# Side-chain swaps in a minibinder against a bacterial phosphohistidine phosphatase

An exposed stretch of β-sheet and its neighbouring loops pose a mixed chemical problem. At this site on a bacterial phosphohistidine phosphatase, hydrophobic side chains lie among charged groups and open backbone. A binder has to cover the greasy surface while compensating any polar group that it takes away from water.

Target sequence: MKYIYFIRHAKAQKENYDQDLQRELSSSGKDDLKTMIYRIKDLEFKAQSIISSPARRCIKTAQKLCKSFSLKEKDIKIEKSFYDGNLEDVLNFIKELKESRVVLIMHNPLLQELCEYLAHIDLENFPTSAILCMQFDIKEFKDIKEHSGEIVFFDYPKSQENN

Starting sequence of the 74-residue minibinder: MEELLRRVRELGVEIIFVRPDEHVVLVRFRARDEKGRAYNKSVILFSEEKVREFIERIERGEIVVTGPPPPYRR

Here is the predicted structure of the unmutated complex.
């Protein structure tokens, strides 16, 4: 059984950056990650690897969440195709994974496209800081195929206005 | 929303969770495609309005639900 935790990076600042890769997390994005740490503190199973896009917002998201998956910041790996690749590039990367439980920190729209390719799922939106856990009844990730996954859970931060 | 969730269950759809603020619902069900092949489908519904739309689509036959999916494998 294989598992992927698909995570969209936390909300980032949009203003006054010369390079998109260098955009920092917003204050609300940092607060959202604190909420998500609370939400996932009792995960039934941890992860063995964590891979991030090279964008600062993804790296910072991974750094904040890695302990929740029993990983350290030094364990974070960078995959360029998460930032500048297409669906096929990312699928080729996933097929080479060796560990059974993996965290991927990515961007929309590619993240949502990937999830909808791998499972029979209708997603209206994949919010920032959201986590989607997918299980695959496969022996190795090289055997991953369209609609081979099933959703185990999905969670995201919420507005405080909806008491 | 409680009445809507009760209706979802009556239609044979499994509710995985209701979060946050009970405005987001993840559901699973066994469905059939246009060729009659059975498969497990998941839908994330981000509002009460989307839950109503989902129910209406099942009731008018746009989504064919044959029951809850089998339990997750370990």
């Amino acid at each position: 059984m294989k598992y992927i935790y698909f995570i969209r990076h936390a909300k980032a600042q949009k203003e006054n950056y010369d390079q998109d890769l260098q955009r920092e997390l917003s204050s609300s994005g940092k607060d959202d990650l604190k909420t998500m740490i609370y939400r996932i503190k009792d995960l039934e199973f941890k992860a063995q690897s964590i891979i991030s896009s090279p964008a600062r917002r993804c790296i910072k998201t991974a750094q904040k969440l890695c302990k929740s998956f029993s990983l350290k910041e030094k364990d974070i790996k960078i995959e360029k195709s998460f930032y500048d690749g297409n669906l096929e590039d990312v699928l080729n990367f996933i097929k080479e994974l060796k560990e059974s439980r993996v965290v991927l920190i990515m961007h929309n729209p590619l993240l949502q496209e990937l999830c909808e390719y791998l499972a029979h799922i209708d997603l209206e939106n994949f919010p920032t800081s959201a986590i989607l856990c997918m299980q695959f009844d496969i022996k190795e990730f090289k055997d991953i195929k369209e609609h081979s996954g099933e959703i185990v859970f999905f969670d995201y931060p919420k507005s405080q206005e909806n008491n | 929303m409680e009445e809507l969730l009760r209706r979802v269950r009556e239609l044979g759809v499994e509710i995985i969770f209701v979060r946050p603020d009970e405005h987001v619902v993840l559901v699973r069900f066994r469905a059939r495609d246009e060729k009659g092949r059975a498969y497990n489908k998941s839908v994330i519904l981000f509002s009460e309005e989307k839950v109503r739309e989902f129910i209406e689509r099942i009731e008018r036959g746009e989504i064919v639900v044959t029951g809850p999916p089998p339990p997750y494998r370990r």

All structures here were computed, and every change in binding reflects a model's assessment of the predicted interface, not a measurement. Each design was made from the current lead, meaning the best sequence up to that point.

Design 1. The swap was R to S at position 19, in a binder loop where arginine formed a salt bridge with target D155. Predicted affinity rose sharply, and this became the current lead. Serine only grazed target R39 and D155, but binder D21 gained a salt bridge with that arginine, and binder I16 and F17 settled against target V152 and F153, respectively. A few contacts elsewhere were lost. Removing a long, positive side chain near target R39 probably let the surrounding residues fit better.

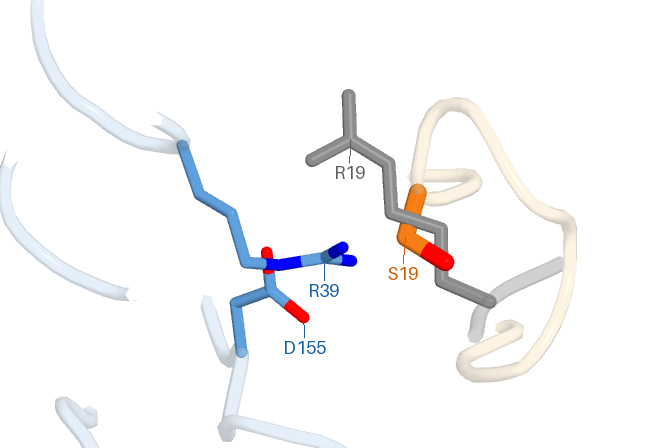
R to S at position 19, with the old side chain in gray, the new one in orange, and target R39 and D155 in blue. Dashes in these pictures mark polar contacts in a single prediction; the text goes by what most predictions agree on, which may be fewer bonds.

Design 2. In the binder's third strand, S to E at position 42 replaced a residue that paired its backbone with target H120 and rested against I121. The swap was predicted to be severely damaging. Glutamate kept those contacts and reached target E150 and I151, hydrogen bonding to the latter's backbone, but binder I16 and L26 lost packing against the target strand. A larger, charged group near target E150 may have cost more than its new bond returned.

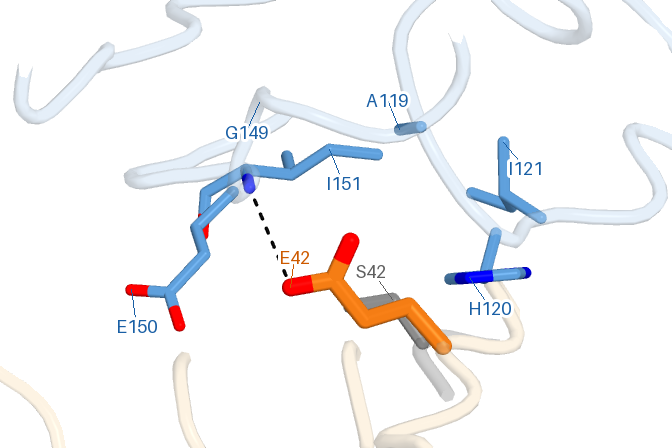
S to E at position 42, beside target H120, I121, E150 and I151.

Design 3. The swap H to S at position 23 altered a binder loop. Histidine had hydrogen bonded to target R39, D155 and the backbone of Y156, while lying against Y156 and K158. Predicted affinity fell. Serine made only glancing contact with target R39 and Y156, and was apparently too short to maintain the polar network.

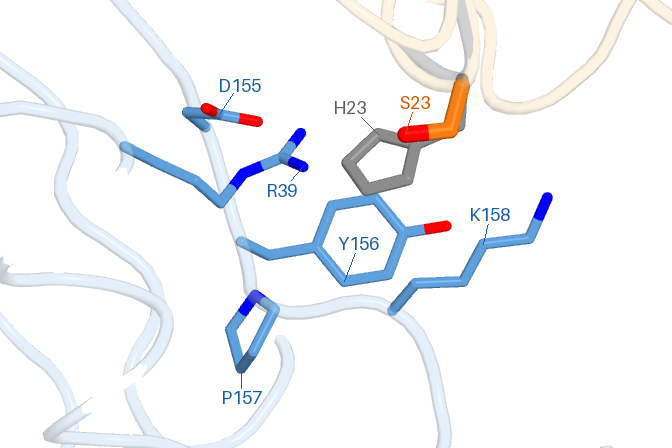
H to S at position 23, near target R39, D155, Y156 and K158.

Design 4. With S to H at position 19, a ring replaced the loop serine that skimmed target R39 and D155. This was expected to reduce affinity. Histidine hydrogen bonded to both, yet binder I16 and L26 lost contact with target V152, and binder K41 lost its salt bridge to target D122. Like arginine before it, the larger residue seemed to make local bonds at the expense of the wider fit.

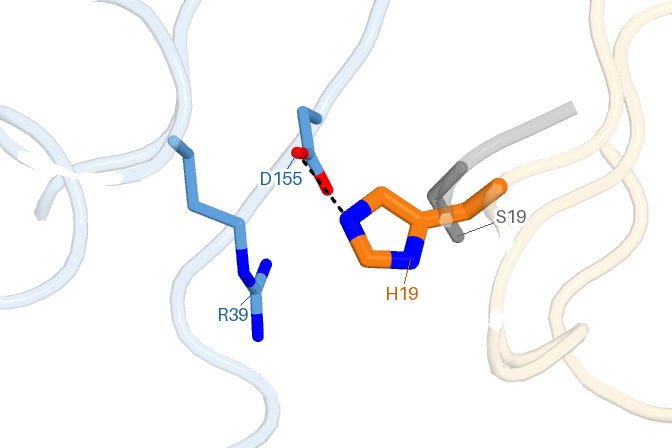
S to H at position 19, with target R39 and D155.

Design 5. The swap S to K at position 42 changed the strand serine that lay along target H120 and I121. Predicted affinity dropped steeply. The binder could not be placed reliably, so no new contacts could be interpreted. Since side chains of opposite charge had both fared badly, limited room was a likelier explanation than the sign of the charge.

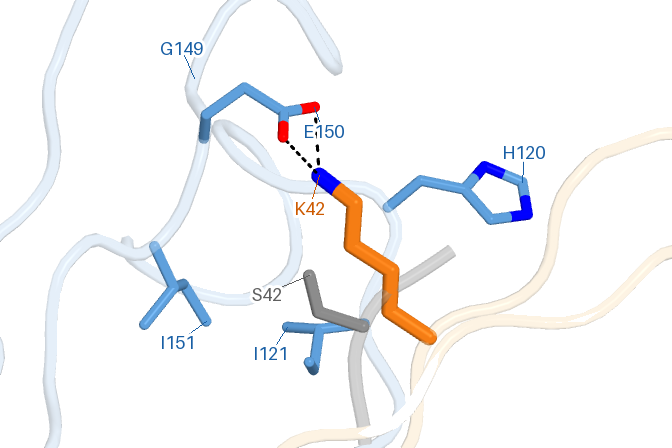
S to K at position 42, with target H120, I121, E150 and I151.

Design 6. Near the binder's C terminus came Y to F at position 72. This loop tyrosine touched target Q135, E150 and V152 and hydrogen bonded to the backbone of I151. The swap was predicted to be advantageous and joined S19 in the current lead. Phenylalanine gave up the hydrogen bond but stayed against target E150 and V152, while binder S42 and R73 gained packing with target I151 and D137, respectively. The hydroxyl may not have repaid the cost of removing it from water.

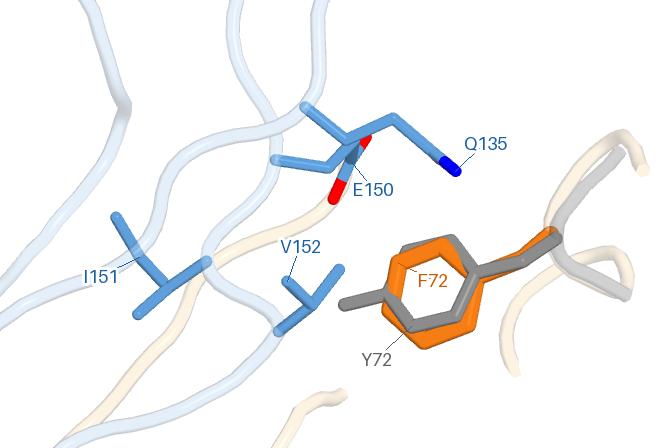
Y to F at position 72, among target Q135, E150, I151 and V152.

Design 7. The swap H to I at position 23 replaced the loop histidine bonded to target R39, D155 and Y156. A large fall in predicted affinity followed. Isoleucine touched only target K158, and the distant salt bridge from binder R73 to target D137 also disappeared. A hydrocarbon side chain probably left this polar patch without suitable partners.

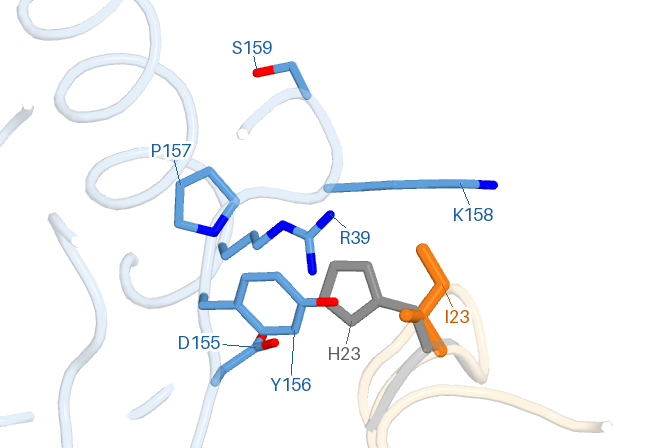
H to I at position 23, near target R39, D155, Y156 and K158.

Design 8. On the third strand, V to N at position 43 changed a residue that only brushed target D122. The swap was predicted to be tolerated, with no clear gain, and the current lead stood. Asparagine was just as loosely engaged, although binder K41 picked up contact with target H120. The side chain at this position appeared to contribute little.

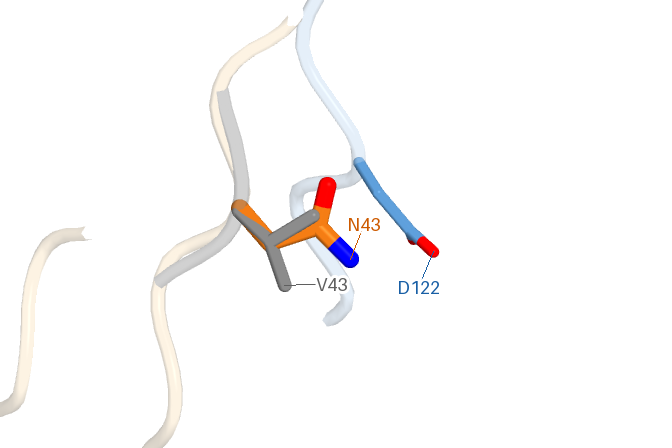
V to N at position 43, next to target D122.

Design 9. This design combined L to I at position 26 with S to T at position 42. The second-strand leucine lay against target I151 and F153; the serine paired with the backbone of target H120 and D122 and touched I121 and I151. Together the swaps were expected to reduce affinity greatly. Isoleucine shifted to target F153 and F154, threonine retained serine's contacts, and binder N40 lost its hydrogen bond to target E150. Both new residues branch close to the backbone and may have crowded the interface, but neither could be blamed alone.

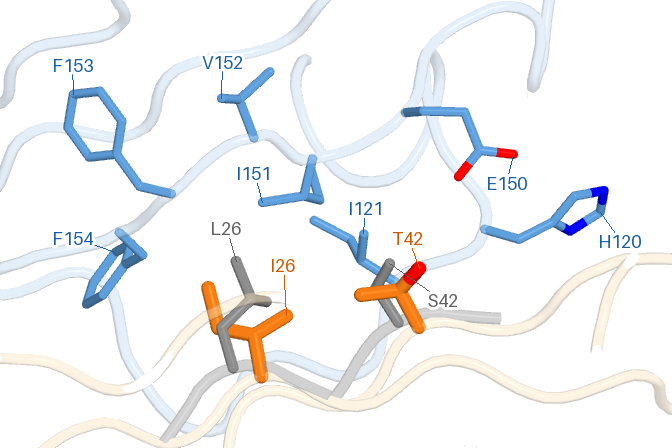
L to I at position 26 and S to T at position 42, with target H120, I121, I151, F153 and F154.

Design 10. The swap V to N at position 24 affected a loop residue nestled against target F154 and Y156. Predicted affinity was essentially unchanged, so valine stayed. Asparagine still touched target Y156 and added a hydrogen bond to the backbone of F154, plausibly an even trade for the lost hydrophobic contact.

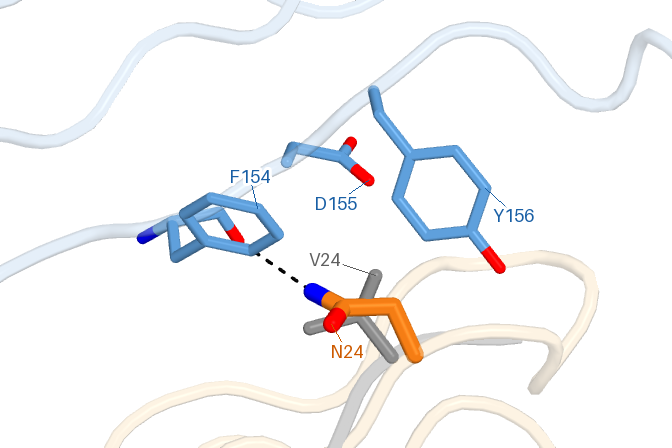
V to N at position 24, beside target F154, D155 and Y156.

Design 11. Two loop swaps came together, G to N at position 12 and D to E at position 21. Glycine had no consistent contact with the target, while aspartate formed a salt bridge with target R39. The pair was predicted to be neutral and was not carried forward. Asparagine likewise found no lasting partner, and glutamate preserved the salt bridge, suggesting that either acid could serve.

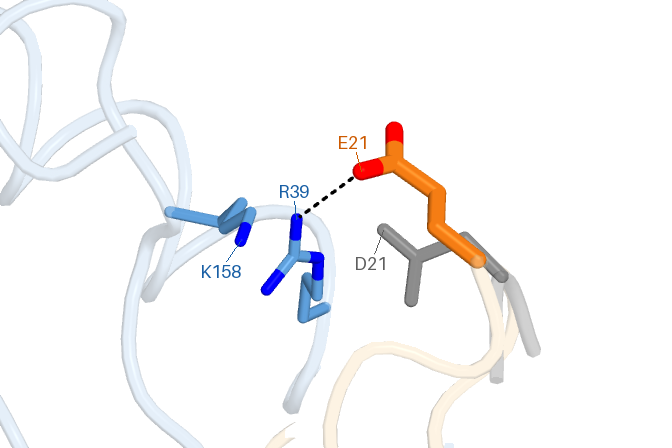
D to E at position 21, with target R39 and K158.

Design 12. Here Y to F at position 39 accompanied F to Y at position 72. The binder's third-strand tyrosine leaned on target H120, and its loop phenylalanine on target E150 and V152. Predicted affinity declined. Binder F39 still met target H120, whereas Y72 kept only target E150. Design 6 made the restored hydroxyl at position 72 the likelier cause, though the swap at 39 was not tested alone.

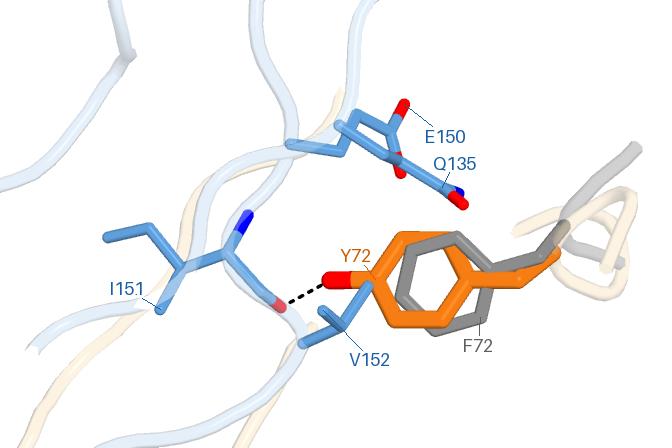
F to Y at position 72, among target Q135, E150, I151 and V152.

Design 13. The swap H to F at position 23 exchanged one ring for another where histidine bonded to target R39, D155 and Y156. It was predicted to be highly damaging. Phenylalanine, like isoleucine, retained only target K158. Histidine's ring nitrogens therefore seemed to matter, and a bulky nonpolar substitute suited the site even less than a small polar one.

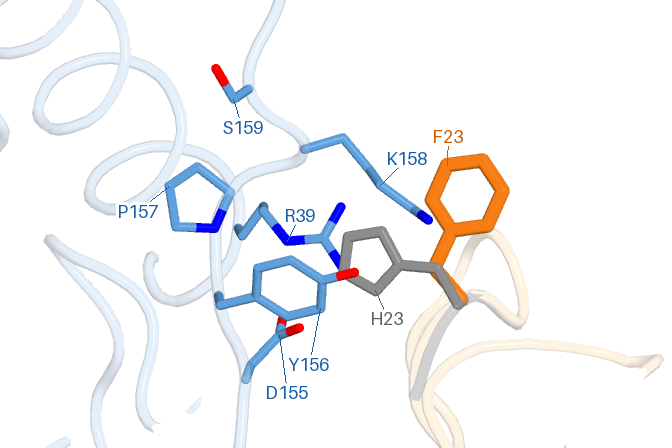
H to F at position 23, near target R39, D155, Y156 and K158.

Design 14. In the binder's tail, R to M at position 73 replaced an arginine that lay against target D137 and formed a salt bridge with it. Modelled affinity went down. Methionine made only faint contact with target M1 and Q135, most likely because an uncharged chain had little to hold it at the aspartate.

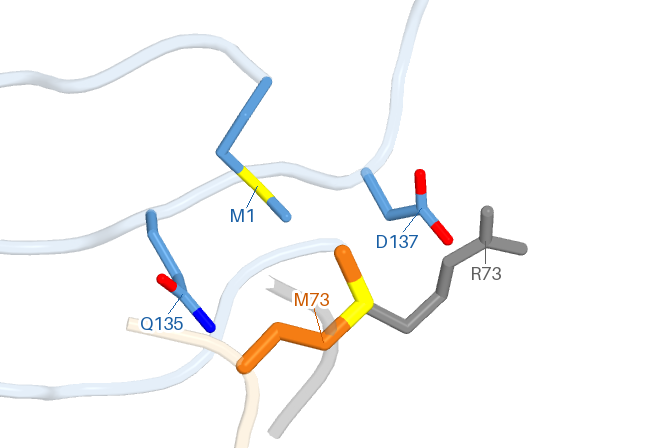
R to M at position 73, with target M1, Q135 and D137.

Design 15. The swap Y to H at position 39 changed the third-strand ring that rested on target H120. Predicted affinity held about level, and the current lead kept tyrosine. Histidine made the same contact, so a smaller ring appeared sufficient.

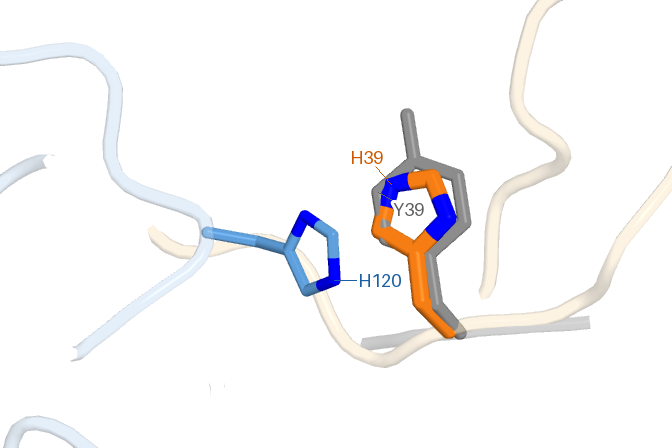
Y to H at position 39, next to target H120.

Design 16. This design paired I to V at position 16 with I to V at position 44. The former, in the first strand, touched target V152; the latter, in the third, touched target I121, L123 and F154. The combination was expected to enhance affinity and became the current lead. Binder V16 kept its contact, while V44 let go of target I121, retained L123 and F154, and paired its backbone with D122. Slimmer side chains may have allowed closer seating, although the contribution of each swap remained unresolved.

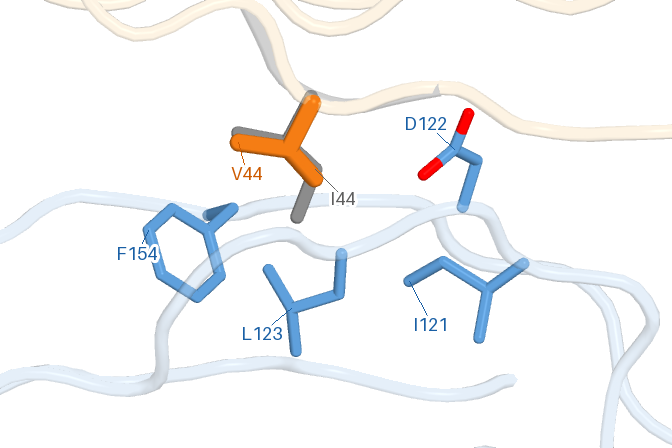
I to V at position 44, beside target I121, D122, L123 and F154.

Design 16 was the best overall, carrying V16, S19, V44 and F72. Its interface was modelled with confidence, and its predicted affinity was far above that of the start.

Final sequence: MEELLRRVRELGVEIVFVSPDEHVVLVRFRARDEKGRAYNKSVVLFSEEKVREFIERIERGEIVVTGPPPPFRR

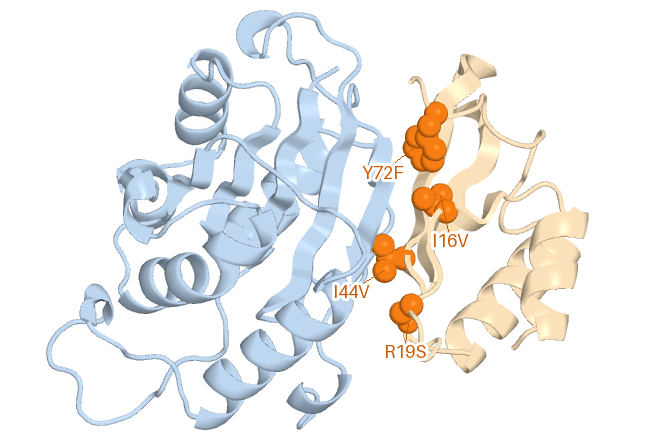
The whole final complex, with the target in pale blue, the binder in pale orange, and side chains that differ from the start as orange spheres.

Taken together, the predictions favored a closely fitted strand beside a hydrophobic patch. Binder S42 and V44 paired with the target backbone at H120 and D122, while binder V16, F17, L26, V44, F46 and F72 covered target L123 and much of the stretch from I151 to Y156. Serine was preferred at 42, phenylalanine over tyrosine at 72, and valines at 16 and 44 as a pair. Binder F17 and F46 made broad contacts but were never varied.

Around that patch, the predictions favored matched polar partners: histidine at 23 for target R39, D155 and Y156, and arginine at 73 for target D137. Either acid at 21 paired with target R39, and positions 24, 39 and 43 accepted the single swaps tried. The choices to avoid were large residues at 19, long charged ones at 42, nonpolar ones at 23, loss of charge at 73, and isoleucine at 26 combined with threonine at 42. An added hydrogen bond or salt bridge did not by itself raise predicted affinity, and several came with poorer packing elsewhere.